# Editing a nanobody against the OCT domain of Obg

The target is the OCT domain of the GTPase Obg from Ureaplasma parvum serovar 3.

Target sequence: KSKELDKTIEIIKVDDHIFEVFGEYLKYWAHRIPLKTQDNLIRFNQKLQSINFNQQLLQAGAVAGDSIKIYDITLEFEE

Starting nanobody, numbered sequentially along the chain: EVQLVESGGGVVQPGGSLRLSCAASGFTLDLYVVYWYRQAAGIERELIASIIGRTFKLYVDSVKGRFTISRDNSENTMYLQMNSLRAEDTGLYYCAAKELDGEDPGGGLTYWGQGTLVTVSS

Predicted complex (target, then binder):
């Protein structure tokens, strides 16, 4: 009845300044949280925080200004 | 007193540039999700750009590549750099800020500026 999603992600640098991110957890939420409202932006950020996403991006070599593609969502990395 | 104050709006020709500023007082902007909205006449406000936490920027498709949202935490100010302006960018531009942690028991208070007018016309 409760669904447990695998939180493991894979981060791949696909071009200069462009990373793609894959994983069941983020795929699920990326398709269900439309990023057009303030509350949904906060909700999606909470999902990213729950998997320590910023640290994983830094470990993969992301720098400020890089594009981070999470399925249908594209974010610009700031830190 | 908590306050957001926009400035930098004006009249500009198509293809021109403007930089909007939004100065925060009474709270630390660094701890908030920050937004720019715009409102054309007869239309509801639309979100156009956001910085989520300290980490990510998001833009709607109509402004990608032309607008840049940024934040200067030392000045407690956020900015919207608008390049390649088009007539359809005309409108009242608002900054907004909401607490980063959505688990806030207060229901996530949003602070709004009063807006700055941008007119893009020949």
């Amino acid at each position: 009845k409760s669904k447990e999603l695998d939180k493991t992600i894979e981060i791949i640098k696909v071009d200069d300044h462009i990373f793609e991110v894959f994983g069941e957890y983020l795929k699920y939420w990326a398709h269900r949280i439309p990023l057009k409202t303030q509350d949904n932006l906060i909700r999606f950020n909470q999902k990213l925080q729950s998997i320590n996403f910023n640290q994983q991006l830094l470990q993969a070599g992301a720098v400020a200004g890089d594009s981070i593609k999470i399925y249908d969502i594209t974010l610009e990395f700031e830190e | 007193e908590v306050q957001l104050v926009e400035s930098g709006g004006g009249v500009v020709q198509p293809g021109g540039s403007l930089r909007l500023s939004c100065a925060a007082s009474g709270f630390t902007l660094d701890l908030y999700v920050v937004y720019w909205y715009r409102q054309a006449a007869g239309i509801e406000r639309e979100l156009i750009a956001s910085i989520i936490g300290r980490t990510f920027k998001l833009y709607v498709d109509s402004v990608k590549g032309r607008f840049t949202i940024s934040r200067d935490n030392s000045e407690n100010t956020m900015y919207l750099q608008m390049n390649s302006l088009r007539a359809e960018d005309t409108g009242l531009y608002y900054c907004a800020a909401k607490e980063l942690d959505g688990e806030d028991p207060g229901g996530g208070l949003t602070y709004w500026g009063q807006g700055t007018l941008v007119t893009v016309s020949s």

All structures and outcomes here are computed rather than measured, with each effect judged by comparing predicted interfaces.

## 1. F56W

F56W ranks worse than the starting design and is dropped. It enlarges an aromatic side chain in CDR2, but the model cannot place either nanobody reliably on the target, so no contacts explain the difference.

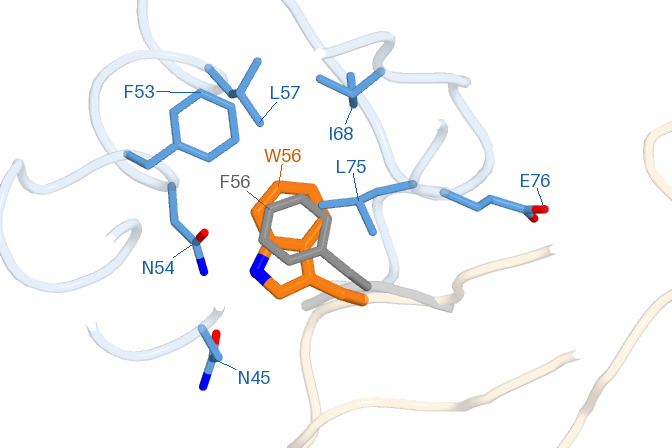
F56W near target Asn45, Phe53 and Leu75, with the old side chain gray, the new one orange and target residues blue. The close-ups each come from a single predicted structure, whose polar contacts are dashed; some don't hold up in repeat predictions, and the text doesn't count them.

## 2. L58Y

L58Y, also in CDR2, gives a better predicted binder and is kept. The nanobody now takes a defined position, with its Tyr58 against target Leu35, Leu41 and Leu75. These leucines come from a loop, a helix and a strand, and a broad ring plausibly spans that hydrophobic patch better than leucine does.

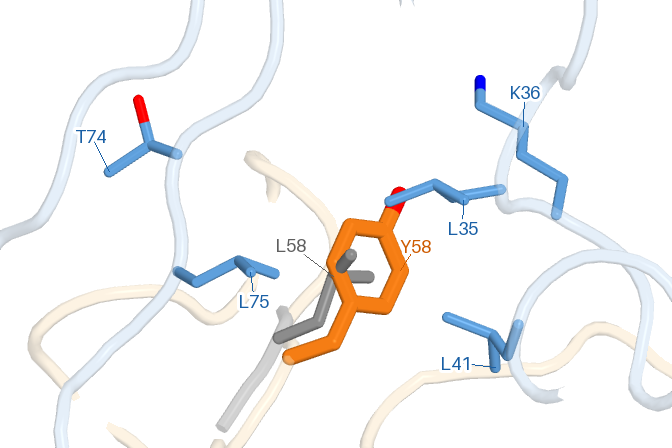
L58Y beside target Leu35, Leu41 and Leu75.

## 3. I52M/P105V

With I52M/P105V the design ranks better, and both edits carry forward. In CDR2, Met52 keeps isoleucine's contacts with target Leu41 and Asn45, and its longer, flexible chain also reaches Leu75. In CDR3, Pro105 lies against target Gln46, whereas Val105 meets Asp39, Ile42 and Arg43 along the helix.

Binder Tyr58 also gains a hydrogen bond to the backbone of target Leu35. Wider coverage may explain the improvement, but neither edit can be credited separately.

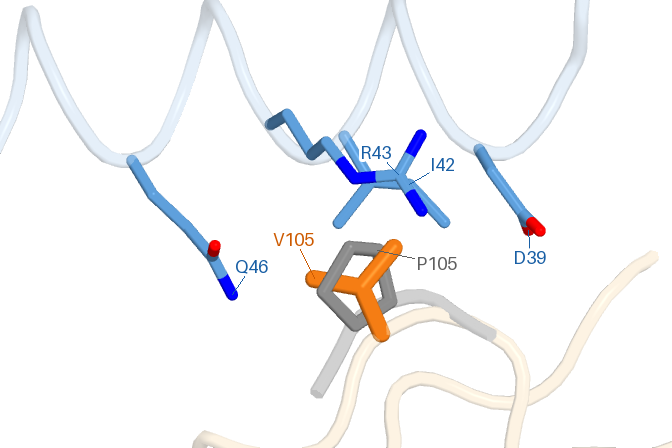
P105V with target Asp39, Ile42, Arg43 and Gln46.

## 4. T55S

T55S makes binding more likely, by the model, and joins the best design so far. Ser55 in CDR2 retains the hydrogen bond to target Asn54 and the backbone pairing with Glu78, while giving up threonine's packing against Asn54 and Phe77. Losing a methyl group may ease the fit, though the contacts show no clear reason for the gain.

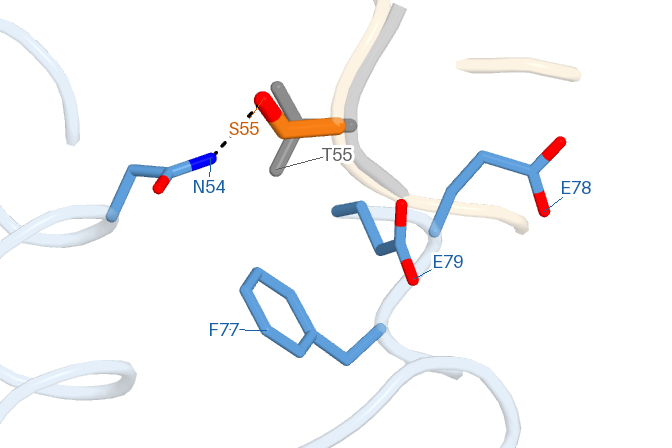
T55S near target Asn54, Phe77 and Glu78.

## 5. K57A

K57A yields a poorer predicted binder and is set aside. Lys57 in CDR2 pairs its backbone with target Glu76, rests against Glu76 and Glu78, and forms a salt bridge to Glu78. Alanine preserves the backbone bond and some contact with Glu78. The likely cost in this design is the lost salt bridge, along with the packing on Glu76.

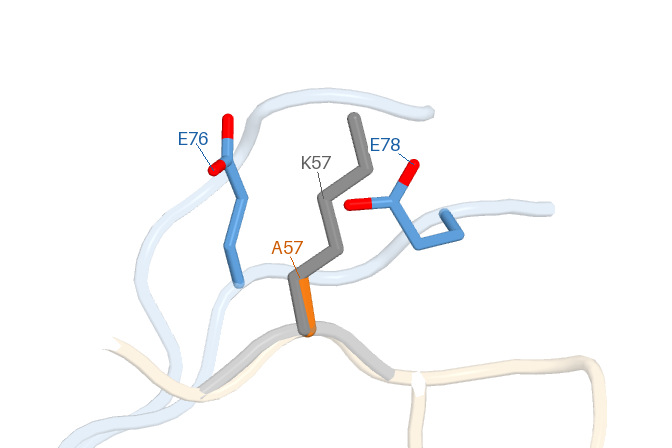
K57A with target Glu76 and Glu78.

## 6. V34M/Y58L/L100S

The variant V34M/Y58L/L100S ranks far worse and is discarded. The model no longer finds a dependable binding position. Neither Val34 in CDR1 nor Leu100 in CDR3 touches the target consistently beforehand, so suspicion falls on removing Tyr58, with its leucine packing and hydrogen bond. The other edits could still matter through loop shape.

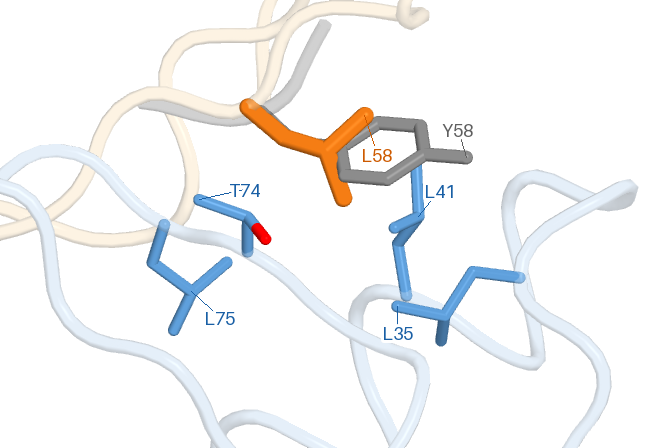
Y58L beside target Leu35, Leu41 and Leu75.

## 7. K57F

K57F is far less likely to bind, by the model, so lysine stays. Phenylalanine keeps the backbone bond to target Glu76 and lies against Glu76 and Glu78, but cannot form the salt bridge. Binder Thr110 also loses contact with target Gln38. A bulky nonpolar ring is probably a poor neighbor for these acidic side chains.

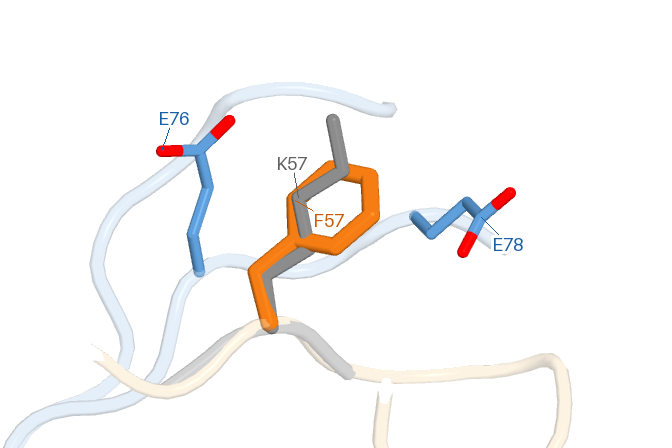
K57F with target Glu76 and Glu78.

## 8. Y58K

Y58K produces a far poorer predicted binder and is not kept. Tyrosine covers target Leu35, Leu41 and Leu75, whereas with lysine the nanobody's placement becomes uncertain. A reasonable inference is that burying a charge among leucines costs too much.

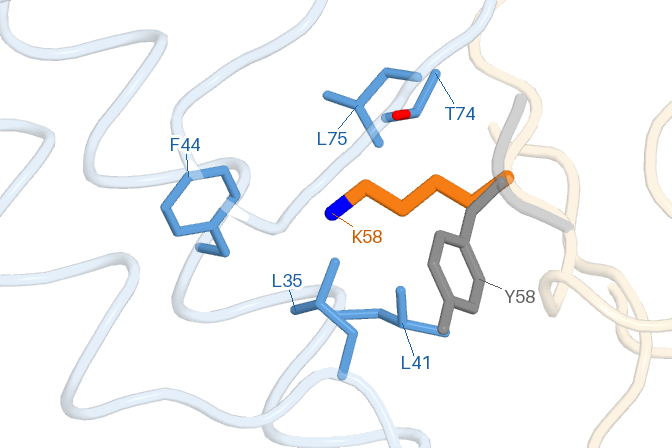
Y58K, laid onto the earlier design's pose, with target Leu35, Leu41, Phe44 and Leu75.

## 9. L31T/V33A

L31T/V33A ranks better and becomes the best design so far. Both edits are in CDR1, where position 31 has no lasting target contact before or after. Shortening Val33 removes its packing against target Ile42, and binder Tyr35 loses its hydrogen bond to the backbone of target Gln38. These losses do not explain the improvement.

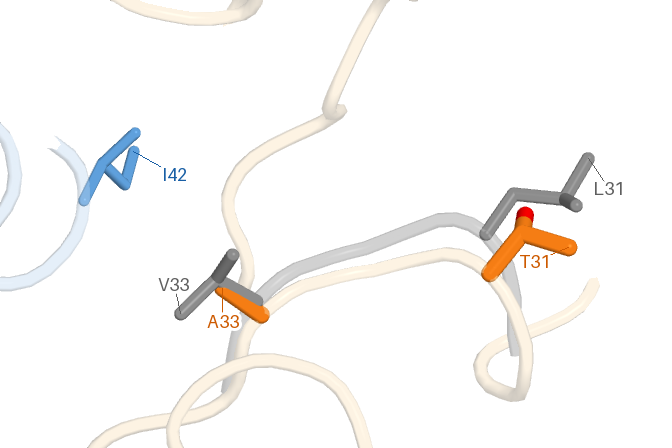
V33A and L31T with target Ile42.

## 10. M52F/K98V

M52F/K98V lowers the modelled likelihood of binding, and neither edit is retained. Phe52 keeps methionine's contacts with target Leu41 and Asn45 and adds Leu75, which Met52 no longer reaches in this design. In CDR3, Lys98 forms a salt bridge to target Asp39 and leans on Ile42, while Val98 only grazes Gln38.

Framework Tyr37 and Leu47 gain packing, but binder Val105 leaves target Asp39 and Arg43. A looser CDR3 hold on the helix may outweigh the gains.

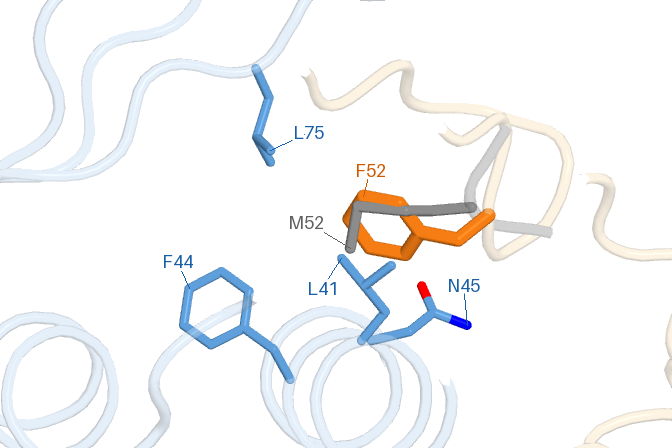
M52F among target Leu41, Phe44, Asn45 and Leu75.

## 11. S55L/D104Q/G106Y

S55L/D104Q/G106Y ranks far worse and is rejected. Leu55 keeps the backbone pairing with target Glu78 but trades serine's hydrogen bond to Asn54 for packing against Gln49 and Asn54. In CDR3, Gln104 loses aspartate's faint contact with target Gln46. Where Gly106 merely brushes target Asp39, tyrosine packs against Asp39 and Arg43 and hydrogen-bonds to the latter.

Losses elsewhere include the salt bridge from binder Lys57 to target Glu78 and the bond from binder Glu103's backbone to target Gln46. The added bulk seems to disturb existing polar contacts, though no single edit can be blamed.

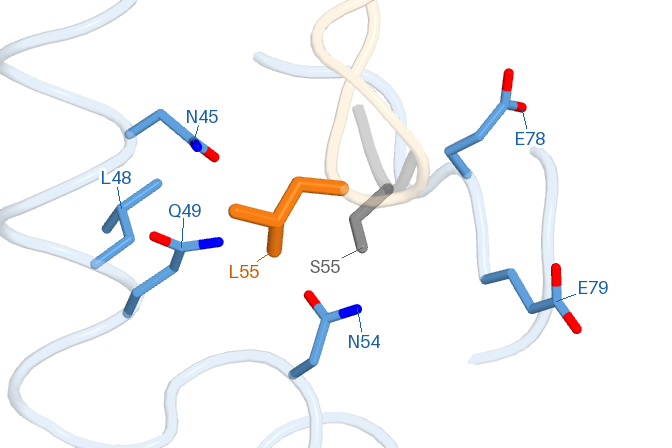
S55L near target Gln49, Asn54 and Glu78.

## 12. R54G/Y58F/K98V

R54G/Y58F/K98V is a poorer predicted binder, leaving the best design so far unchanged. Gly54 in CDR2 gives up arginine's light contact with target Glu78 and Glu79, while Phe58 covers the same leucines as tyrosine. Val98 again forfeits the salt bridge to target Asp39 and the packing on Ile42.

Both variants containing K98V rank worse, which suggests the lysine is useful, although neither isolates it.

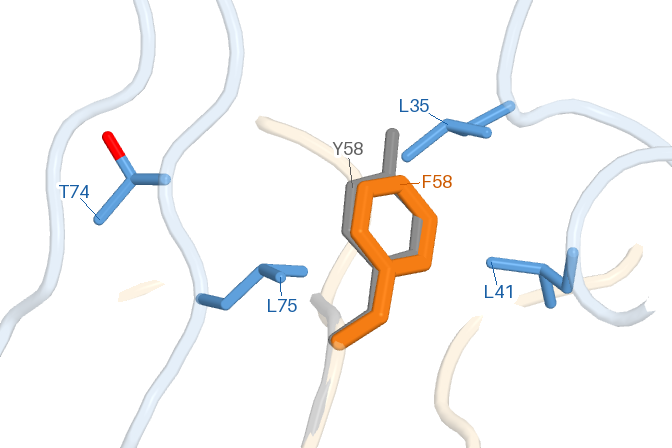
Y58F beside target Leu35, Leu41 and Leu75.

## 13. G53P/K57A/E103P

G53P/K57A/E103P ranks far better, and all three edits carry forward. In CDR2, Pro53 lightly touches target Glu78, where glycine skims Asn45. Ala57 keeps only the backbone bond to target Glu76. In CDR3, Pro103 loses the backbone bond to target Gln46.

Around them the interface shifts. Binder Ala33 meets target Ile42, binder Leu47 meets target Thr37, and binder Tyr35 regains its bond to the backbone of target Gln38. Binder Ser55 and Phe56 let go of target Asn54, and Phe56 also leaves target Phe53.

Proline restricts backbone motion, so the loops may be held in a more suitable shape. K57A alone ranks worse in variant 5, which points to the prolines or to the combination.

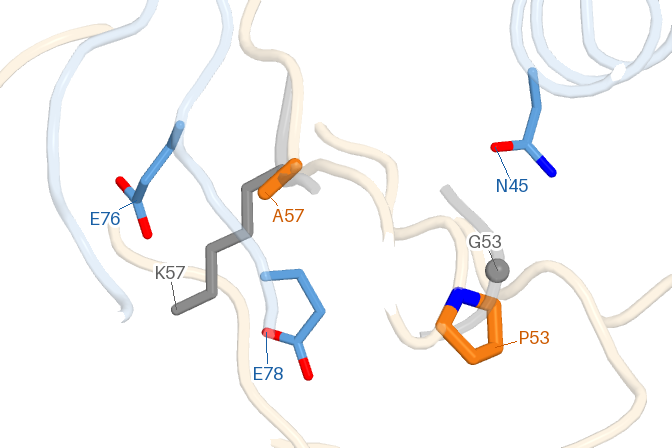
K57A and G53P with target Asn45, Glu76 and Glu78.

## 14. Y35G/S55N/Y59R

By the model, Y35G/S55N/Y59R is less likely to bind, so it is dropped. Removing the Tyr35 ring in CDR1 sacrifices packing on target Gln38 and Leu41 and the bond to Gln38's backbone. Binder Tyr37 and Thr110 also lose their hydrogen bonds to that glutamine, although binder Ser50 gains one.

Asn55 preserves the bond that serine now makes to target Asn45. In CDR2, Arg59 replaces tyrosine's hydrogen bond and packing at target Glu76 with a salt bridge. The disruption around Gln38 looks the likeliest cause.

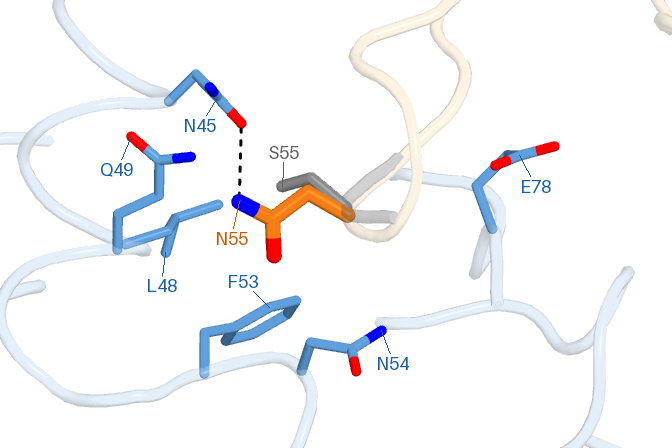
S55N near target Asn45, Asn54 and Glu78.

## 15. S50W

S50W ranks far worse, and serine stays. Ser50 in CDR2 hardly reaches target Leu41, while tryptophan presses against Leu41 and Asn45. Binder Phe56 picks up new contacts, but binder Ala33, Leu47 and Met52 lose target Ile42, Thr37 and Leu41, respectively. The large ring probably acts as a wedge, displacing neighbors that already fit.

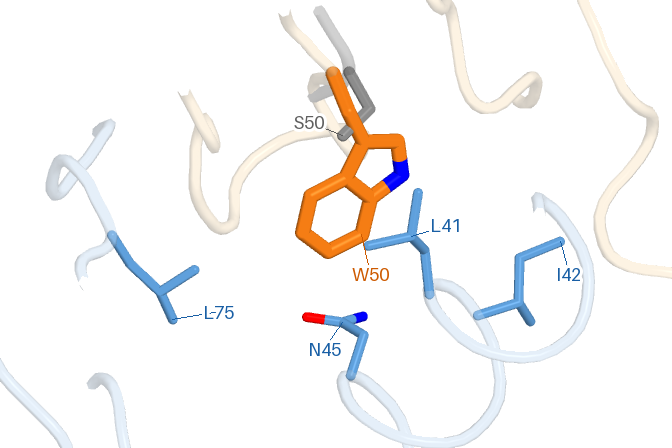
S50W with target Leu41, Ile42, Asn45 and Leu75.

## 16. S55T/Y58L

S55T/Y58L ranks about the same and is not adopted. Thr55 keeps serine's hydrogen bonds and adds packing against target Asn45, Leu48 and Phe53. Leu58 holds target Leu35 but falls short of Leu41 and Leu75.

Unlike in variant 6, the complex stays well defined without Tyr58. Threonine may compensate, or the rest of the interface may now depend less on the ring.

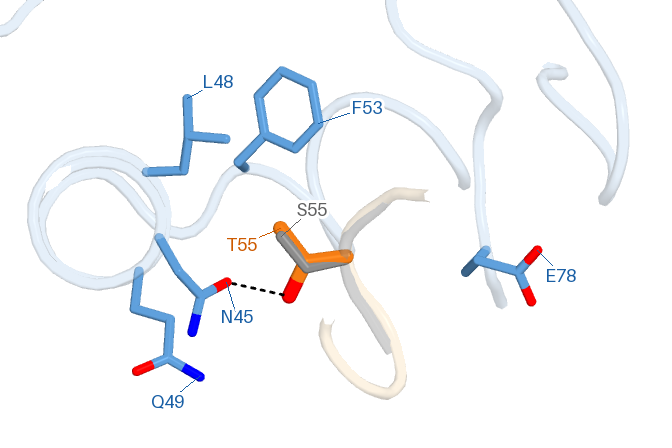
S55T near target Asn45, Leu48 and Phe53.

## 17. I51E/F56V

I51E/F56V makes a poorer predicted binder and is discarded. Ile51 in CDR2 rests against target Glu78, so glutamate there brings like charges together. Val56 retains target Leu48 and Leu75 but loses phenylalanine's contacts with Leu41, Phe44 and Asn45. Repulsion, an underfilled hydrophobic site or both could be responsible.

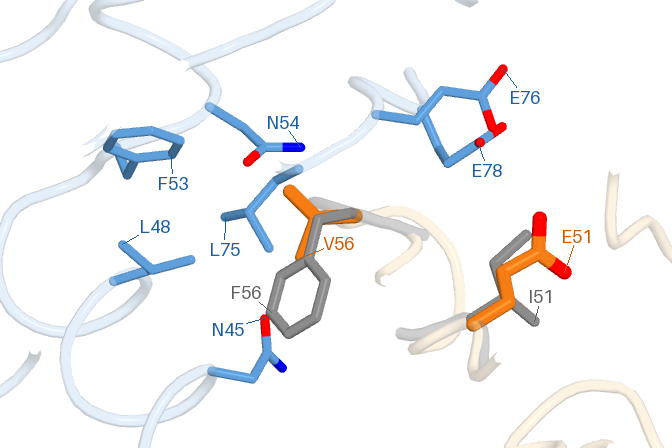
F56V and I51E with target Asn45, Leu48, Leu75 and Glu78.

## The final design and what the target favors

The best design overall is variant 13, which carries L31T/V33A/I52M/G53P/T55S/K57A/L58Y/E103P/P105V. It ranks far better than the start, and its interface is predicted with confidence.

Final sequence: EVQLVESGGGVVQPGGSLRLSCAASGFTLDTYAVYWYRQAAGIERELIASIMPRSFAYYVDSVKGRFTISRDNSENTMYLQMNSLRAEDTGLYYCAAKELDGPDVGGGLTYWGQGTLVTVSS

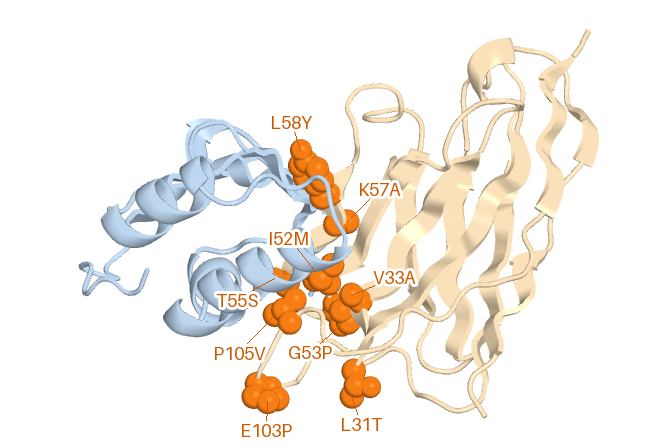
The whole final complex, with the target pale blue, the binder pale orange and side chains that differ from the start as orange spheres.

The predictions favor a binder whose CDR2 carries much of the interface. Its Met52, Phe56 and Tyr58 cover the largely hydrophobic surface around target Leu41 and Leu75. Sizable nonpolar or aromatic side chains suit these positions, although leucine at 58 is tolerated alongside Thr55 in variant 16. The backbones of binder residues 55 and 57 pair with target Glu78 and Glu76. A small polar side chain is favored at 55, while 57 does well as lysine, or as alanine together with Pro53 and Pro103.

Along the target helix, the predictions favor keeping binder Tyr35, Tyr37 and Thr110 as hydrogen-bond partners for target Gln38, a positive Lys98 opposite target Asp39, and a compact, nonpolar Val105 against target Ile42. Much of this evidence comes from combined edits and modelled contacts.

Single edits argue against tryptophan at binder positions 50 and 56, phenylalanine at 57 and lysine at 58. Combined edits also caution against an acid facing target Glu78, or stripping away binder Tyr35 or Lys98. In these models, new packing often fails to make up for the contacts it displaces.